# Side-chain changes in a nanobody against XoxI

The target is XoxI from Streptomyces: MASTSVSRVVHASPEAVWNLIGGFHSLPDWLPYISESLSEQGGRARRLTNADGEVIIEQLTAYNLQGRSYSYAILQAPFPVTGYLSTLRVHALPGRPEAAEVQWSGRFVPEGVSDEEAEALFAGIYRDGLDALAAAIETR

The starting nanobody, numbered sequentially rather than by an antibody scheme: QLQLVESGGGLVQAGGSMRLSCAASGTITYLVVGWHRQAPGKQRELVAKIFLSVTGYDDSVKGRFTISRDNTKNTVYLQMNSLKVEDTAVYYCAAAENFLRDFAYWGQGTQVTVSS

Folding the sequences together gives this model.
């Protein structure tokens, strides 16, 4: 079992951040490299396609509106892991109502790669996404 | 800006072998690097890609082509064996920031011609 977590402080309130990222299907609203997120299984799954046409299907496994988090698993993806579970969470910062810490984390079982290789793969994806979030929300 | 330069192309008889090299101007350790090819009249297609120790191949080249890397030389290789006339194309080296991003850095291409 390997894991990684990436966090970034953004200059927007937790509520403003969650309004942008808290919809399971909202990735195209803040990730410029995701052009669409198609609803499947009555909304419990999202279908994403990368630029090479590779399909990623993810299933929502938990949603906590009050805690500003959701978790999801992989149904289909070209990643060298099994048992993937990821959580996107927005934390309030005490004394800073105009800022939030956004955390994107995952745990997984590497297949055919080392723990470090799998962790680097997802840390890169999470970091790239959080950088895009900061760009989208801070340029209001 | 990362620059990629392909080398090693040329003319080879069917059944022969050839090794392409892609030299990068900087570190490629955590990039996705791929070899693409474009045959006359066809769209460019991904042939092989490598990220760390993970490799992937198009079905048309599985078992004949091997992608590898040497991070100390910032170089990616494509070993092509059992070449077929259908493998004739311009071969391009390309790199992407991560697995979800488009290939953004491209070499100029090297011609591979397989004669019967």
């Amino acid at each position: 079992m390997a894991s990684t977590s990436v966090s970034r402080v953004v200059h927007a309130s937790p509520e403003a951040v969650w309004n942008l990222i808290g919809g399971f299907h909202s990735l195209p609203d803040w990730l410029p490299y995701i052009s669409e997120s198609l609803s499947e299984q009555g909304g419990r799954a999202r279908r994403l396609t990368n630029a090479d046409g590779e399909v990623i299907i993810e299933q929502l496994t938990a949603y906590n509106l009050q805690g500003r988090s959701y978790s999801y698993a992989i149904l289909q993806a070209p990643f060298p892991v099994t048992g993937y579970l990821s959580t996107l969470r927005v934390h309030a910062l005490p004394g800073r109502p105009e800022a939030a810490e956004v955390q994107w984390s995952g745990r997984f079982v590497p297949e055919g790669v080392s723990d470090e290789e799998a962790e680097a793969l997802f840390a890169g994806i999470y970091r790239d996404g959080l950088d895009a979030l900061a760009a989208a929300i801070e340029t209001r | 800006q990362l620059q990629l330069v392909e080398s090693g192309g040329g003319l080879v008889q069917a059944g022969g072998s050839m090794r392409l090299s892609c030299a990068a101007s900087g570190t490629i350790t955590y990039l996705v690097v791929g070899w693409h090819r474009q045959a006359p009249g066809k769209q460019r297609e991904l042939v092989a890609k490598i990220f760390l120790s993970v490799t992937g191949y198009d079905d048309s080249v599985k078992g004949r082509f091997t992608i590898s890397r040497d991070n100390t030389k910032n170089t990616v290789y494509l070993q092509m064996n059992s070449l077929k006339v259908e493998d004739t194309a311009v071969y391009y080296c390309a790199a992407a920031e991560n697995f979800l991003r488009d290939f953004a850095y491209w070499g100029q291409g090297t011609q591979v011609t397989v004669s019967s």

Every structure and binding outcome here is a computed prediction, with no measurement behind it.

Candidate 1. In the binder's CDR3, Arg101 rests against target Tyr33 and forms a salt bridge with Asp128, while binder Phe103 grazes target Asp52. True or false: with Arg101Ala/Phe103Arg, the nanobody binds less well than the starting design? Prediction: true, much less well. No reliable binding pose emerges, so the start remains the incumbent. Losing the salt bridge is a plausible cause, but the two changes cannot be separated.

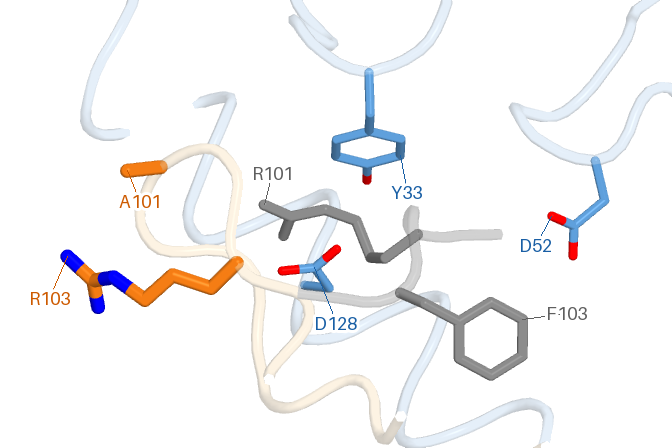
Arg101Ala/Phe103Arg overlaid on the starting pose, with old side chains in gray, new ones in orange, and target Tyr33, Asp52 and Asp128 in blue. These views use one predicted model apiece and draw its polar contacts as dashes; the text follows the consensus of the predictions, so the two can differ.

Candidate 2. Also in CDR3, Glu97 has no lasting contact with the target, and Phe99 lies against target Pro78 and Phe79. What is the expected outcome of Glu97Ser/Phe99Trp? Prediction: greatly improved binding, making this the incumbent. Ser97 hydrogen-bonds to target Asp128, and Trp99 meets target Phe79 and Leu121. Binder Phe51 also gains target Ala120, while binder Leu100 gains target Ile56 and Phe79. Removing a negative charge near Asp128 may help, as may covering hydrophobic surface with a larger ring.

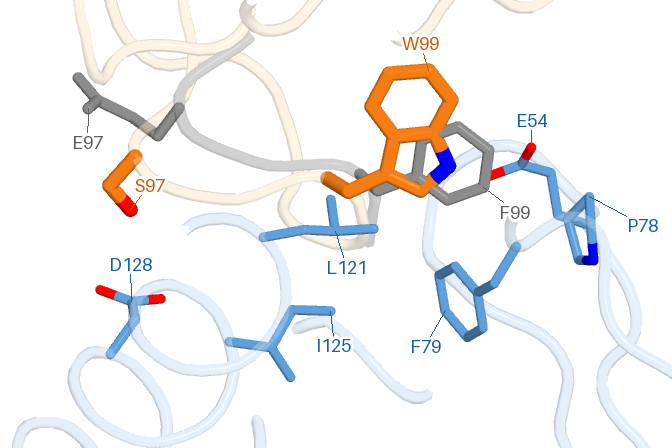
Glu97Ser/Phe99Trp with target Pro78, Phe79, Leu121 and Asp128.

Candidate 3. Phe51, in CDR2, sits against Ala120 and Leu121 on a target helix. Does Phe51Trp improve binding? Prediction: no, it is a large regression. The nanobody cannot be placed with confidence. The space beside this helix may fit a single ring but not tryptophan's fused pair.

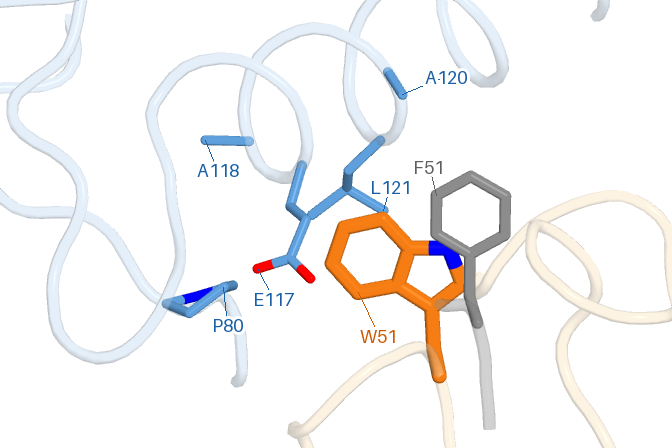
Phe51Trp with target Pro80, Glu117, Ala120 and Leu121.

Candidate 4. The incumbent's Ser97 hydrogen-bonds to target Asp128. How does Ser97Ala alter the interaction? Prediction: it is sharply diminished. No dependable complex forms in the model. Alanine is serine without the hydroxyl, which suggests that the hydrogen bond matters and that being small and uncharged is not enough.

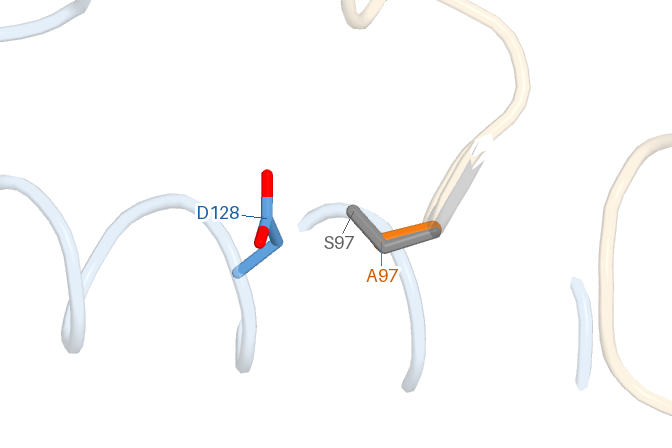
Ser97Ala overlaid on the incumbent's pose beside target Asp128.

Candidate 5. Val54, in CDR2, touches target Pro80, and binder Phe103 only brushes target Asp52. Could you say whether Val54Ile/Phe103Arg is favorable for binding? Prediction: no, strongly unfavorable. The binding geometry becomes uncertain. Isoleucine's extra carbon might crowd the target loop, although either change could be responsible.

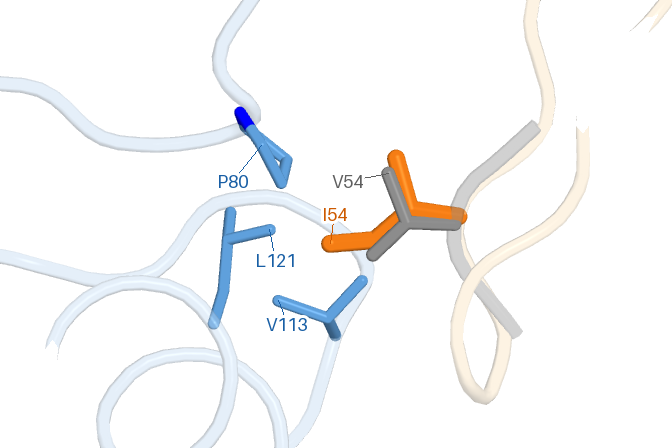
Val54Ile overlaid on the incumbent's pose near target Pro80, Val113 and Leu121.

Candidate 6. Binder Val54 contacts target Pro80, while binder Arg101 lies along target Tyr33 and Asp128, pairing with the latter's charge. True or false: Val54Ile/Arg101Ala binds less well than the incumbent? Prediction: true, by a wide margin. There is no trustworthy pose to inspect. Crowding and a missing salt bridge are both possible, and each change has now appeared in two losing pairs without being tested alone.

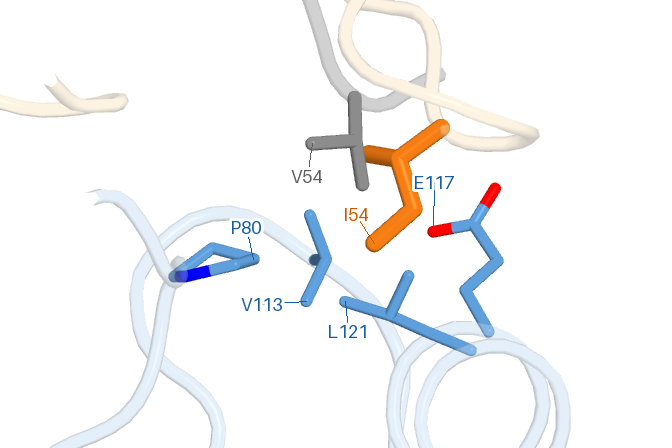
Val54Ile with target Pro80, Val113, Glu117 and Leu121.

Candidate 7. Binder Phe51 covers target Ala120 and Leu121, and binder Arg101 engages target Tyr33 and Asp128. What should we expect from Phe51Tyr/Arg101Tyr? Prediction: much weaker binding. The model settles on no convincing arrangement. One tyrosine brings a hydroxyl to a nonpolar patch and the other cannot make a salt bridge, so either could be costly.

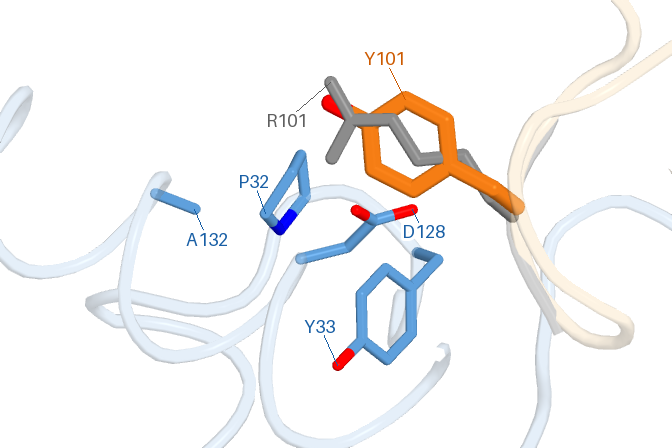
Arg101Tyr with target Pro32, Tyr33, Asp128 and Ala132.

Candidate 8. Tyr30, in CDR1, leans on target Ala120, while binder Phe103 scarcely reaches target Asp52. Is Tyr30Asp/Phe103Arg an improvement? Prediction: yes, binding improves, and both changes enter the incumbent. Asp30 makes no persistent contact, but Arg103 forms a salt bridge with target Asp52. Framework His36 gains a hydrogen bond to the same aspartate, and binder Val54 now reaches target Val113 and Leu121. The charge pair is an appealing explanation, though Asp30 may contribute. Since Arg103 is tolerated here, suspicion in candidates 1 and 5 shifts toward Arg101Ala and Val54Ile.

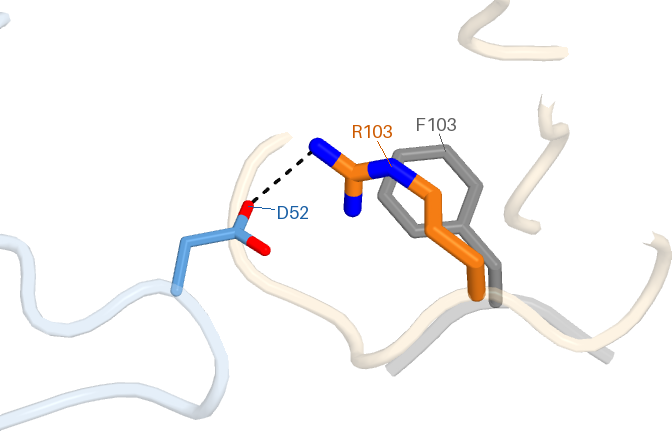
Phe103Arg beside target Asp52.

Candidate 9. Leu100, in CDR3, nestles among target Tyr33, Ile56, Phe79 and Ile125, and its backbone hydrogen-bonds to target Asn50. What does Leu100Ile do to the interaction? Prediction: it is enhanced, and this becomes the incumbent. Ile100 keeps the same partners, so the contacts do not explain the gain. Branching closer to the backbone may simply fit the pocket better.

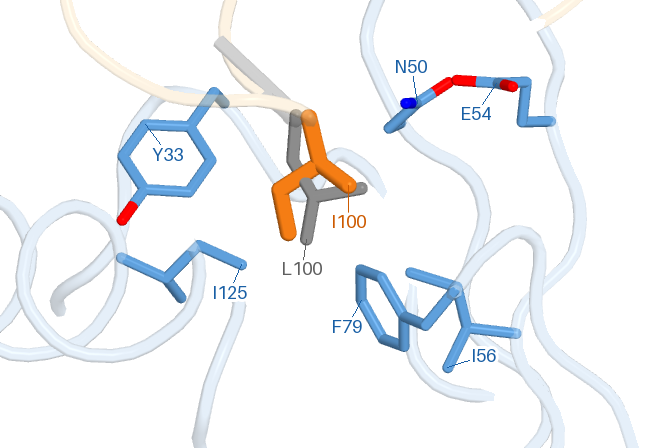
Leu100Ile among target Tyr33, Asn50, Ile56, Phe79 and Ile125.

Candidate 10. Binder Phe51 still meets target Ala120 and Leu121, and binder Ile100 occupies the pocket just described. Would Phe51Trp/Ile100Leu be favorable? Prediction: no, highly unfavorable for binding. Both side chains keep their packing partners, but the backbone bond to target Asn50 disappears. Binder His36, Leu52 and Asn98 lose their respective contacts with target Asp52, Glu117 and Gly124, although binder Lys49 gains a salt bridge to that Asp52. Candidates 3 and 9 suggest that both changes hurt, perhaps with tryptophan nudging the interface out of position.

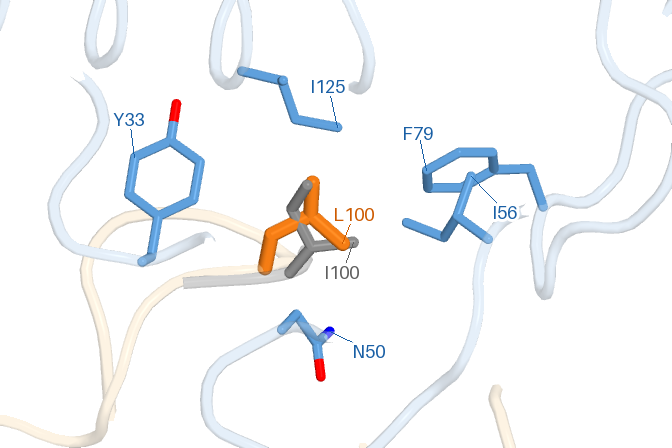
Ile100Leu among target Tyr33, Asn50, Ile56, Phe79 and Ile125.

Candidate 11. The incumbent's Val54 touches target Pro80, Val113 and Leu121. True or false: Val54His weakens binding? Prediction: true, severely. No credible docking emerges. A larger, polar ring probably suits this nonpolar cluster poorly.

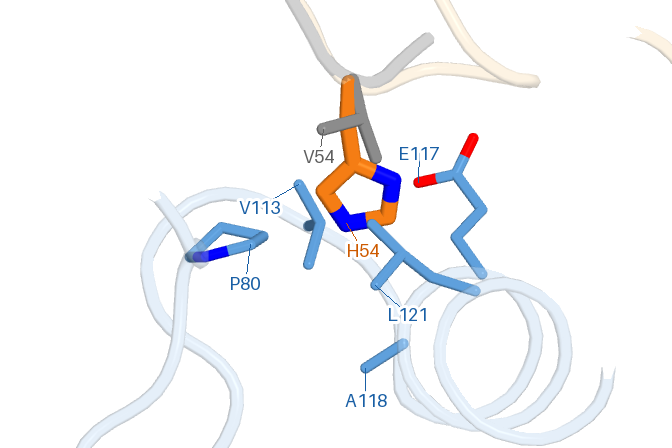
Val54His overlaid on the incumbent's pose near target Pro80, Val113 and Leu121.

Candidate 12. Asn98, in CDR3, lies against target Gly124, Ile125 and Asp128, hydrogen-bonding to the last. What is the likely outcome of Asn98Leu? Prediction: greatly diminished binding. The nanobody's placement is unresolved. Leucine is roughly similar in shape but has no side-chain hydrogen-bond donor, so it may cover the target's carboxylate without satisfying it.

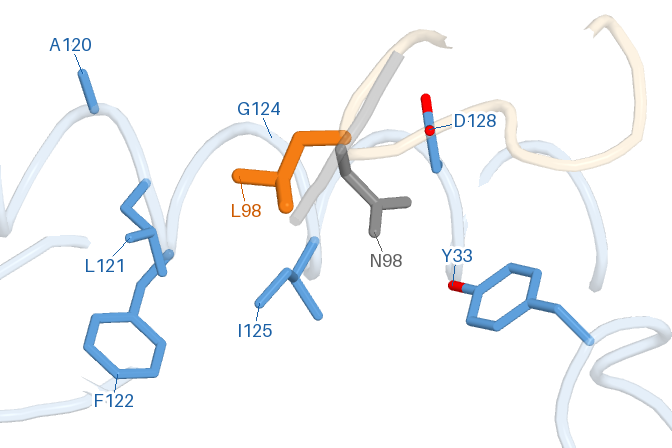
Asn98Leu overlaid on the incumbent's pose near target Gly124, Ile125 and Asp128.

Candidate 13. Leu52, in CDR2, rests on target Glu117. Does Leu52Ile make a better binder? Prediction: no, a far weaker one. With no reliable pose, contacts cannot tell us why. The same swap helps at position 100, so the effect of moving a branch seems to depend on the local shape.

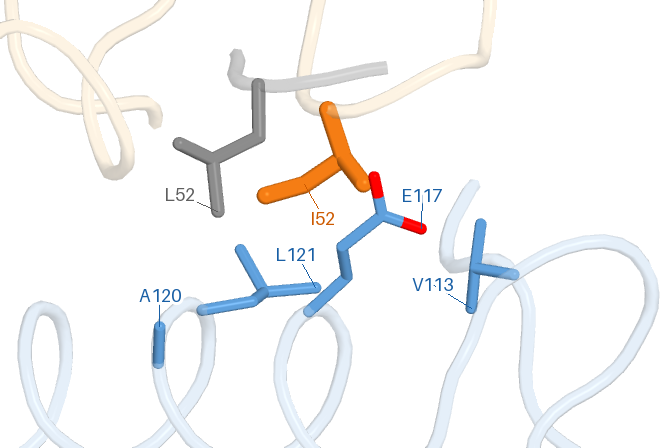
Leu52Ile with target Val113, Glu117, Ala120 and Leu121.

Candidate 14. Ser53, in CDR2, hydrogen-bonds to target Glu117 through both backbone and side chain, and binder Asn98 bonds to target Asp128. How does Ser53Arg/Asn98Ser affect the interaction? Prediction: it is heavily diminished. The complex is left poorly defined. Despite its complementary charge, arginine may be too long to replace serine's close bond, while Ser98 may be too short to reach its partner. Neither effect is isolated.

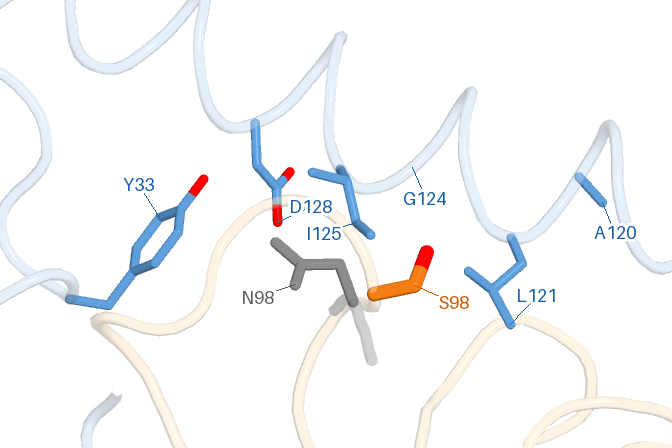
Asn98Ser overlaid on the incumbent's pose near target Gly124, Ile125 and Asp128.

Candidate 15. Binder Ile100 contacts target Tyr33, Ile56, Phe79 and Ile125, with a backbone bond to Asn50. Can you tell whether Ile100Tyr favors binding? Prediction: no, it is very unfavorable. Tyr100 keeps the hydrophobic partners and touches target Asn50, but the backbone bond is gone. Binder His36 loses its hydrogen bond to target Asp52, as does binder Trp99 to the backbone of target Pro78. As in candidate 10, binder Asn98 leaves target Gly124 and binder Lys49 pairs with target Asp52. The bulky ring probably displaces the surrounding interface.

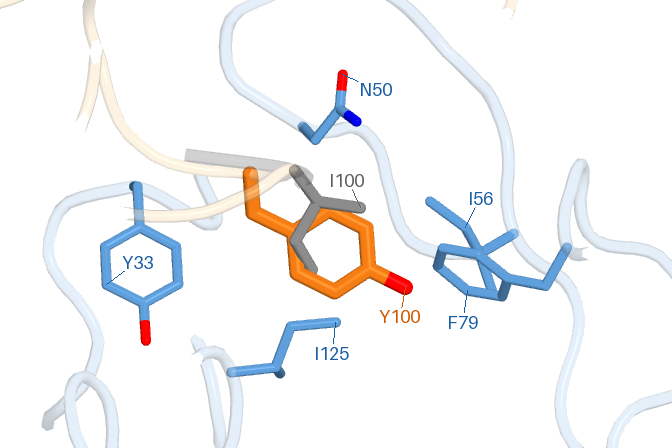
Ile100Tyr among target Tyr33, Asn50, Ile56, Phe79 and Ile125.

The best design overall is candidate 9, which carries Tyr30Asp/Glu97Ser/Phe99Trp/Leu100Ile/Phe103Arg and is predicted to bind far better than the start, with a confidently modelled interface: QLQLVESGGGLVQAGGSMRLSCAASGTITDLVVGWHRQAPGKQRELVAKIFLSVTGYDDSVKGRFTISRDNTKNTVYLQMNSLKVEDTAVYYCAAASNWIRDRAYWGQGTQVTVSS

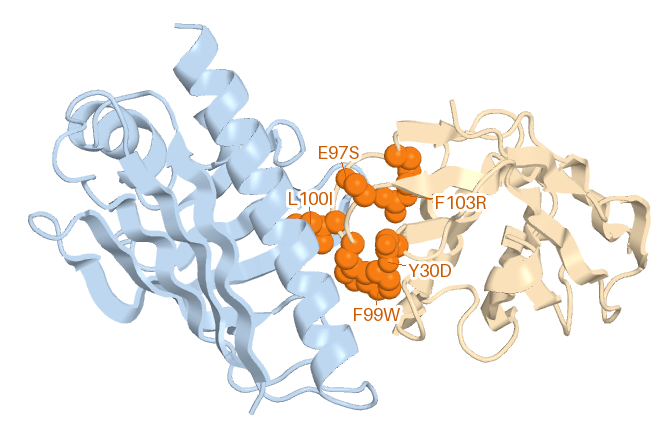
The final complex, with XoxI in pale blue, the nanobody in pale orange, and side chains that differ from the start as orange spheres.

The predictions favor a closely fitted hydrophobic center. In CDR3, that means Trp99 over target Phe79 and Leu121, and isoleucine at 100 in preference to leucine or tyrosine. In CDR2, it means Phe51, Leu52 and a compact Val54 against the target helix and neighboring loops.

Around that center, they favor hydrogen-bond donors and positive charges facing the target's acids. Binder Ser97, Asn98 and Arg101 converge on target Asp128, and binder His36 and Arg103 meet target Asp52. Binder Lys49 pairs with target Glu54, and binder Ser53 with target Glu117. The predictions argue against removing Asp128's polar partners, adding bulk at binder positions 51, 54 or 100, and treating leucine and isoleucine as interchangeable.